The target is a PadR family transcriptional regulator from Bacillota, with this sequence: MSIATYILYVLNYRLYCDLIILKIGDGLMSRSSNNFFRMEMLLLKIIEIGNGEYYGYKIVQQLQELSDDKIKLAEGVMYPILYRLLDKGYIIDEKRLVGKRKTRVYYKLEPKGKEYLNQLYIDYMDINTSIIKIMEAGNE

The starting binder is a nanobody, numbered straight along its chain: QLQLVESGGGLVQAGGSMRLSCAASGSLTNYVGGWHRQAPGKQRELVAAINDGDALTDDSVKGRFTISRDNTKNTVYLQMNSLKVEDTAVYYCARLDLRRPGDLYWGQGTQVTVSS

Backbone model:
């Protein structure tokens, strides 16, 4: 990661995520998406559950807890995804002072993001149904 | 719990120099250090930032201010030269632990006053 990326990170959490998403959006994260679901689906749902009260680490904790430790995501992988969601207007962020000396970013689902979440879930169920059809083929 | 303490501020004549220090509790190996300032009636703005050896300064102070880091003292410095009245502000140091980039830690602030 270049010094310019580190400097922009200190300037603004959003700007840092912009730079990481540009690098990931050039191929790596998009090309590593699996055929079962997009990680955005789970992150948007957790943000919906939090209703403006979840920050980044809390989202990671909830993903792991709600999946009974079966789905884990490193914070460093999650933040570029959150930026894409922010950039598209699917979520908003809010900076809050926590205690005396810390600024923390919280996330809330936007109506456009709820529509996208619903579509992602439909797409997932379509794929899951197709897989079940294959696995049950010939078992009559 | 990261704690940051600024020191070195005060009154200085225009054209003068001053060095600010930001000491952190505990040793941090993977962080971005920064200096911000807030003039009366304005929003807090970034002045300079540094990682493990590389640094950048905002264009408004480029060539006049230099950020540096002393790993043995866990301290980040801001050398301010050719000071102008417009540089008068409360200066805050900041640190970002790259293991948890959603949190930005601040010091208490130190006043820098540049008199004409």
């Amino acid at each position: 990661m270049s010094i310019a990326t580190y400097i922009l990170y200190v300037l603004n959490y959003r700007l840092y995520c912009d730079l990481i998403i540009l690098k990931i959006g050039d191929g790596l994260m998009s090309r590593s998406s699996n055929n079962f679901f997009r990680m955005e689906m789970l992150l948007l749902k957790i943000i919906e559950i939090g209703n403006g009260e979840y920050y980044g680490y809390k989202i990671v904790q909830q993903l792991q807890e709600l999946s009974d430790d079966k789905i884990k995501l490193a914070e460093g992988v999650m933040y570029p995804i959150l930026y894409r969601l922010l950039d598209k207007g699917y979520i908003i962020d809010e900076k809050r002072l926590v205690g005396k000396r810390k600024t923390r970013v919280y996330y809330k689902l936007e109506p456009k993001g709820k529509e996208y979440l619903n579509q992602l879930y439909i797409d997932y169920m379509d794929i899951n149904t197709s897989i079940i059809k294959i696995m049950e083929a010939g078992n009559e | 719990q990261l704690q940051l303490v600024e020191s070195g501020g005060g009154l200085v004549q225009a054209g003068g120099s001053m060095r600010l220090s930001c000491a952190a509790s505990g040793s941090l190996t993977n962080y971005v250090g920064g200096w911000h300032r807030q003039a009366p009636g304005k929003q807090r703005e970034l002045v300079a930032a540094i990682n493990d050896g590389d640094a950048l300064t905002d264009d408004s102070v480029k060539g006049r201010f230099t950020i540096s880091r002393d790993n043995t003292k866990n301290t980040v410095y801001l050398q301010m030269n050719s000071l102008k009245v417009e540089d008068t502000a409360v200066y805050y140091c900041a640190r970002l632990d790259l293991r948890r980039p959603g949190d930005l830690y601040w010091g208490q602030g130190t006043q820098v006053t540049v008199s004409s």

Every structure and outcome here comes from a model's prediction, not from an experiment.

Does Arg100Pro/Asp103Lys affect how the nanobody binds? It seems to: predicted binding weakens. In the starting CDR3 loop, Arg100 forms a salt bridge with the target's Glu75, and Asp103 forms one with its Arg104. The mutant removes one charge and reverses the other, probably losing both bridges, though it has no reliable pose to inspect.

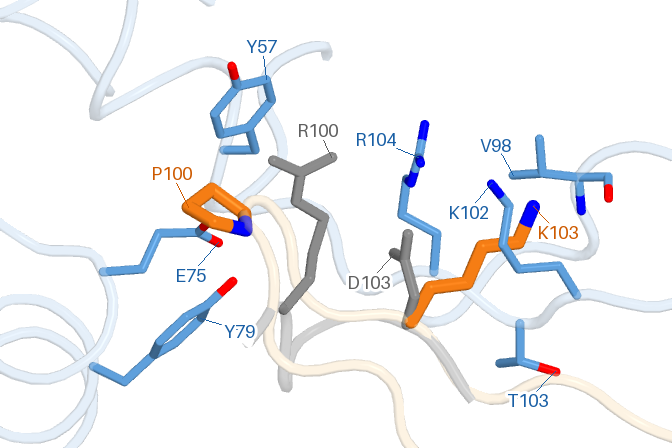
Arg100Pro/Asp103Lys laid onto the earlier pose, with old side chains in gray, new ones in orange and target residues, including Glu75 and Arg104, in blue. Only one of the repeated predictions is pictured each time, with dashes for its possible hydrogen bonds; the discussion ignores those that don't recur across predictions.

Were the binder to carry Gly34Glu/Gly102Ala, how would it fare? Likely far worse than the start. Gly34 in CDR1 has no steady target contact, while Gly102 in CDR3 brushes the target's Tyr9, Tyr79 and strand residues 103 to 105. No dependable pose emerges, and either new side chain could be short of room.

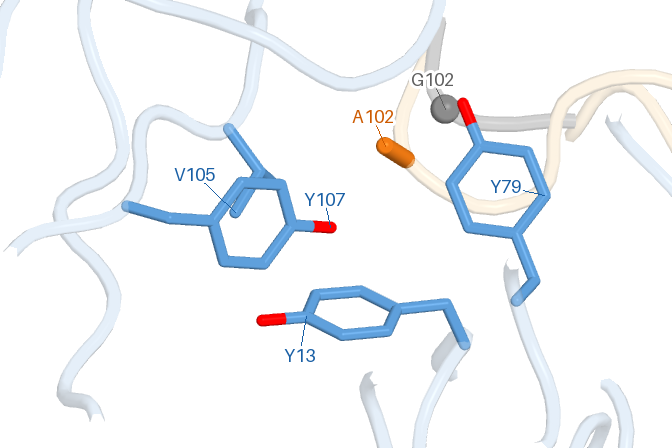
Gly102Ala near the target's Tyr79, Val105 and Tyr107.

How would binding shift with Asp54Trp/Arg100Leu? It is predicted to weaken. Asp54 in CDR2 only grazes the target's Ile3, whereas Arg100 lies against its Tyr57 and Glu75. Leucine cannot pair with glutamate, a plausible cost, but the pose is uncertain and the bulky tryptophan may contribute.

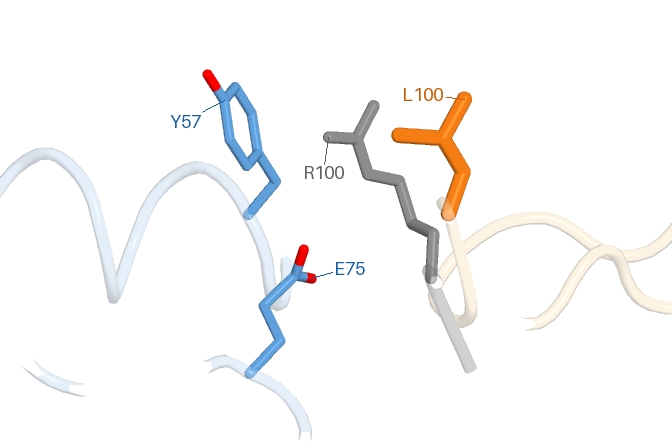
Arg100Leu beside the target's Tyr57 and Glu75.

Does Leu56Phe/Leu104Met make a difference? It appears to: modelled binding improves, and this becomes the best design so far. In CDR2, Phe56 rests on the target's Ile7, as leucine did. In CDR3, Met104 keeps the backbone hydrogen bond to the target's Thr103 and adds packing against Tyr6 and Tyr9. Flexible methionine suits aromatic neighbours, though either mutation could supply the gain.

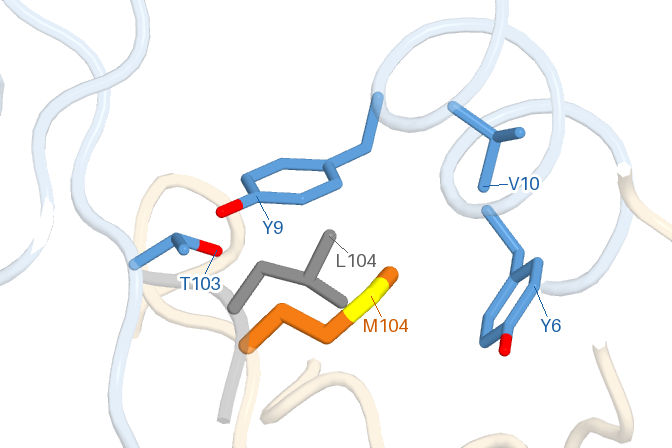
Leu104Met among the target's Tyr6, Tyr9, Val10 and Thr103.

How would Arg100His/Met104Glu fare against that design? Likely better, and both mutations are carried forward. His100 stays against the target's Tyr57 and Glu75, replacing the salt bridge with a hydrogen bond. Glu104 keeps its backbone bond and trades methionine's packing for a hydrogen bond to the target's Tyr6 and a salt bridge to Lys95.

The pose shifts, separating the binder's His36 and Leu96 from the target's Val10 and Tyr9, respectively. The new polar contacts may outweigh those losses.

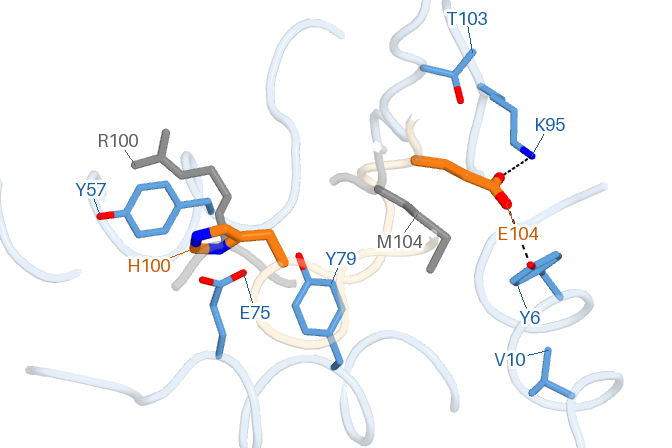
Arg100His/Met104Glu with the target's Tyr6, Tyr57, Glu75 and Lys95.

What would happen to binding if the nanobody took on Ala55Leu/Gly102Leu? It is expected to weaken sharply. Ala55 in CDR2 has no regular partner, but Gly102 now bonds backbone to backbone with the target's Val105. Leucine may crowd that close approach, although without a trustworthy pose this remains a guess.

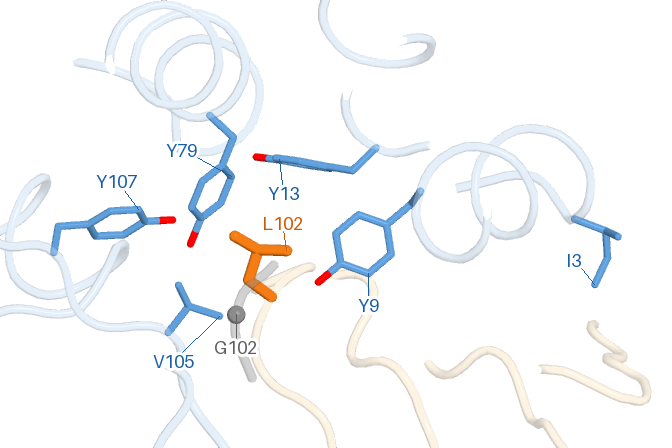
Gly102Leu near the target's Tyr9, Tyr79, Val105 and Tyr107.

Does Gly102Asn/Glu104Gln change binding? It seems to: predicted binding falls steeply. Asn102 keeps the bond to the target's Val105 and adds hydrogen bonds with Tyr9, Gly56, Tyr79 and Tyr107. Neutral Gln104 keeps its backbone bond but loses the target's Tyr6 and Lys95. Extra contacts need not help: fitting asparagine into glycine's space may be costly, as may losing the salt bridge.

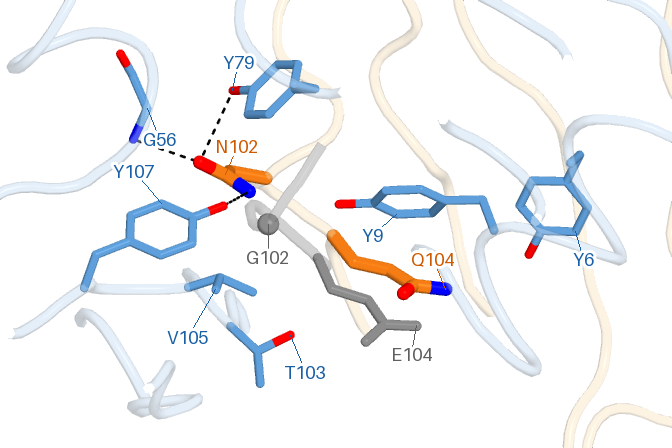
Gly102Asn/Glu104Gln with the target's Tyr6, Tyr79, Thr103 and Val105.

With Leu98Phe/Pro101Val in CDR3, how would the binder compare? Likely worse than the best design so far. Leu98 has no steady contact, and Phe98 merely skims the target's Met1. Val101 keeps proline's packing on the target's Tyr79, adds a backbone hydrogen bond to it and reaches Tyr9. However, the binder's Gly102 loses its bond to the target's Val105, suggesting that rigid proline helps shape the loop.

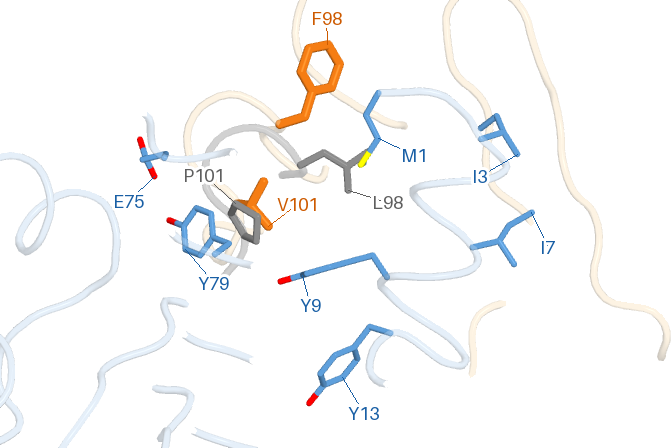
Leu98Phe/Pro101Val near the target's Met1, Tyr9 and Tyr79.

How would binding respond to Asp54Phe/His100Tyr? It would likely weaken, by the model's account. Neither residue at binder position 54 engages the target steadily. Tyr100 still leans on the target's Tyr57 but loses Glu75, and in the shifted pose the framework's Leu46 leaves the target's Tyr6. The larger ring may put its polar group in the wrong place for the glutamate.

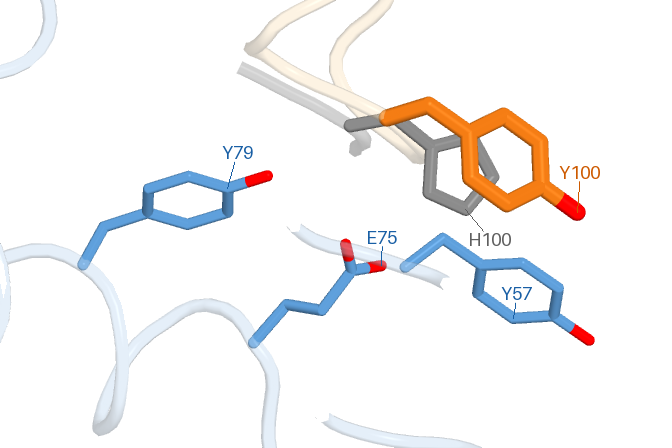
His100Tyr beside the target's Tyr57, Glu75 and Tyr79.

Does Asp103Lys matter on its own? Apparently so: computed binding is far weaker. Asp103 forms salt bridges with the target's Lys102 and Arg104, so lysine would place a positive charge beside two others. No convincing pose results, but this single mutation pins the loss on position 103, with repulsion the likely reason.

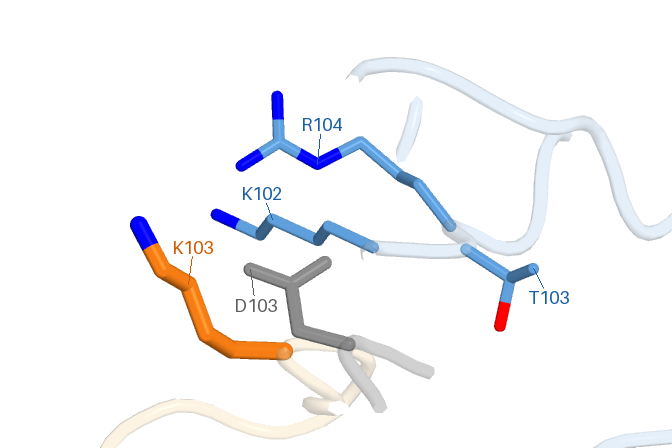
Asp103Lys laid onto the earlier pose beside the target's Lys102, Thr103 and Arg104.

Were the binder to carry Asn51Gln/Leu96Met, where would it stand? Likely on par with the best design so far, which is retained. In CDR2, neither Asn51 nor Gln51 holds a steady contact. In CDR3, Met96 gives up leucine's packing on the target's Tyr6, and the binder's Leu46 loses Tyr6 too. Those contacts seem dispensable here.

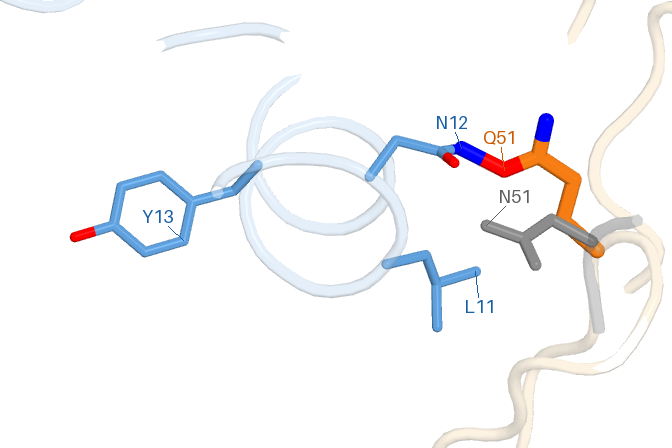
Asn51Gln near the target's Leu11, Asn12 and Tyr13.

Which way would Leu96Met/His100Pro move binding? It is predicted to weaken greatly. The pose shifts, and binder residue 96 moves from the target's Tyr6 to Leu8. Pro100 keeps the target's Tyr57 but loses Glu75, and the binder's Gly102 loses its bond to the target's Val105. Since Leu96Met is tolerated in the previous mutant, suspicion falls on proline, which restricts the backbone and cannot donate a hydrogen bond.

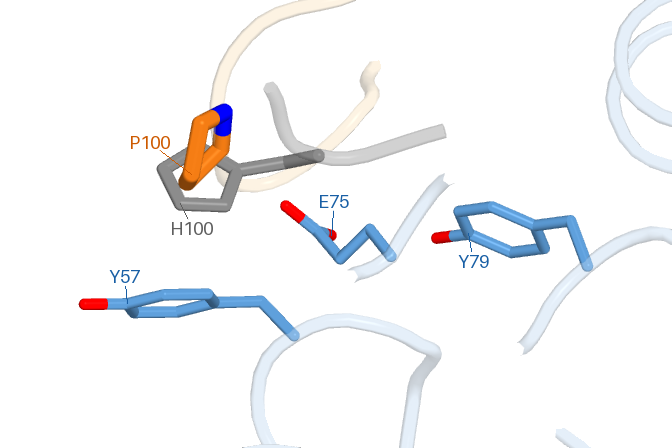
His100Pro with the target's Tyr57, Glu75 and Tyr79.

Does Phe56Arg/Glu104Leu alter binding? It seems to: modelled binding weakens. As the pose shifts, binder residue 56 leaves the target's Tyr9, its current partner, for Leu15 and Leu19. Leu104 keeps its backbone bond and touches the target's Leu11, but cannot make glutamate's polar links to Tyr6 and Lys95. Losing either the aromatic packing or those links could explain the decline.

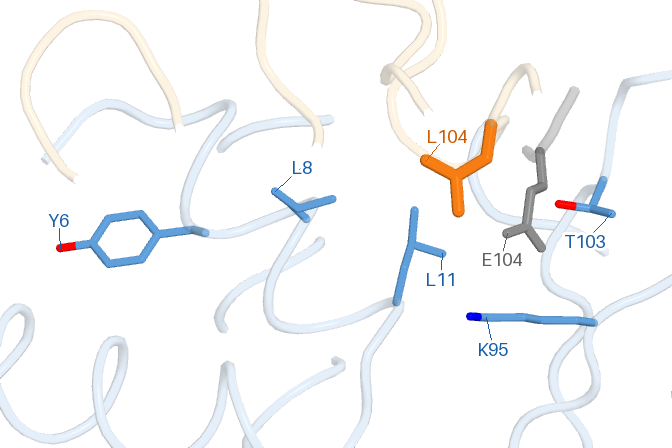
Glu104Leu with the target's Tyr6, Leu11, Lys95 and Thr103.

How would a binder bearing Asp54Glu/His100Pro fare? Likely worse than the best design so far. Glu54 hydrogen bonds to the target's Thr5, where aspartate had no steady partner, but Pro100 again loses the target's Glu75. In the shifted pose, the binder's Pro101 and Gly102 also part from the target's Tyr79 and Val105, respectively. New contacts elsewhere apparently fail to compensate.

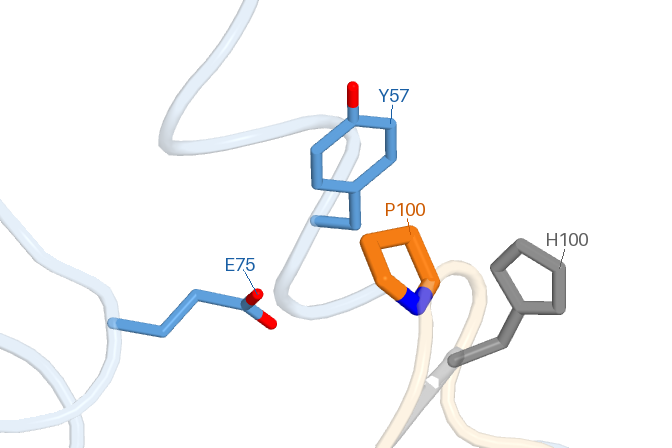
His100Pro beside the target's Tyr57 and Glu75, with the old binder laid onto the new pose.

How would binding shift if the binder took on Val32Arg? It is predicted to strengthen greatly, and the mutation is kept. In CDR1, Arg32 lies against the target's Val10, as valine did, and forms no salt bridge. The new contacts appear in CDR2, where Ala49 and Asn51 hydrogen bond with the target's Tyr9 and Ala49 also packs against it. The longer side chain may help seat that region, though its own contacts do not explain so large a gain.

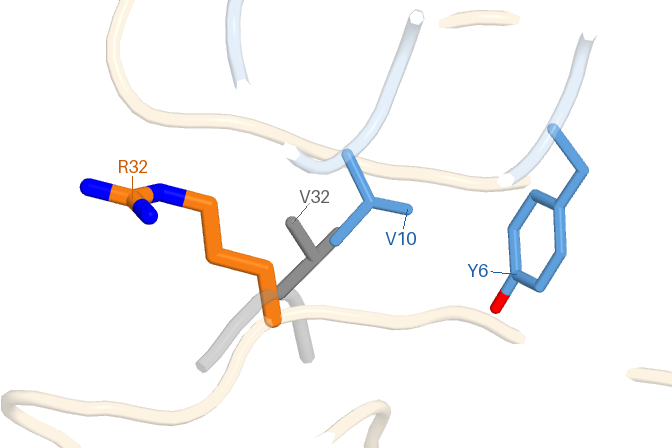
Val32Arg beside the target's Tyr6 and Val10.

The best design overall carries Val32Arg/Leu56Phe/Arg100His/Leu104Glu. It has a confidently modelled interface and is predicted to bind far better than the start: QLQLVESGGGLVQAGGSMRLSCAASGSLTNYRGGWHRQAPGKQRELVAAINDGDAFTDDSVKGRFTISRDNTKNTVYLQMNSLKVEDTAVYYCARLDLRHPGDEYWGQGTQVTVSS

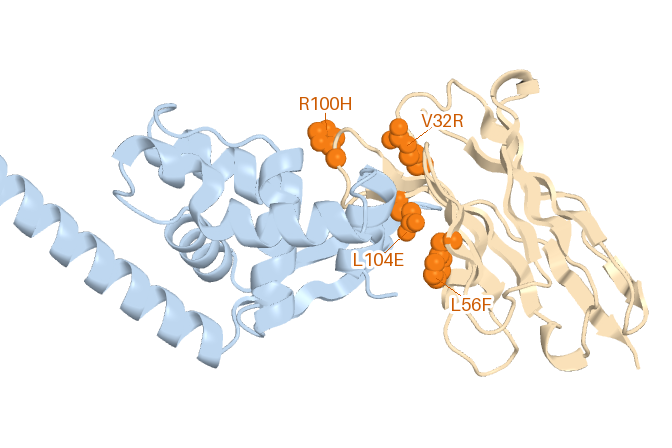
The final complex, with the target in pale blue, the binder in pale orange and the side chains of Val32Arg/Leu56Phe/Arg100His/Leu104Glu as orange spheres.

For this target, the predictions favor a binder that runs alongside its strand, with Gly102, Glu104 and the framework's Trp106 bonding backbone to backbone with the target's Val105, Thr103 and Arg101, respectively. Acidic side chains suit this basic surface: Asp103 meets the target's Lys102 and Arg104, and Glu104 meets its Lys95 and Tyr6. Just before that stretch, the binder does best with histidine at 100, hydrogen bonding to the target's Glu75, and proline at 101, against its Tyr79. On the target's N-terminal helix, the favored design sets Arg32 against Val10, and Phe56 and its CDR2 neighbours around Tyr9.

The predictions argue against a positive charge at binder position 103, anything larger than glycine at 102, residues at 100 that give up the target's Glu75, and neutral replacements for Glu104. Only the preferences for Arg32 and Asp103 rest on single mutations, so the others deserve more caution.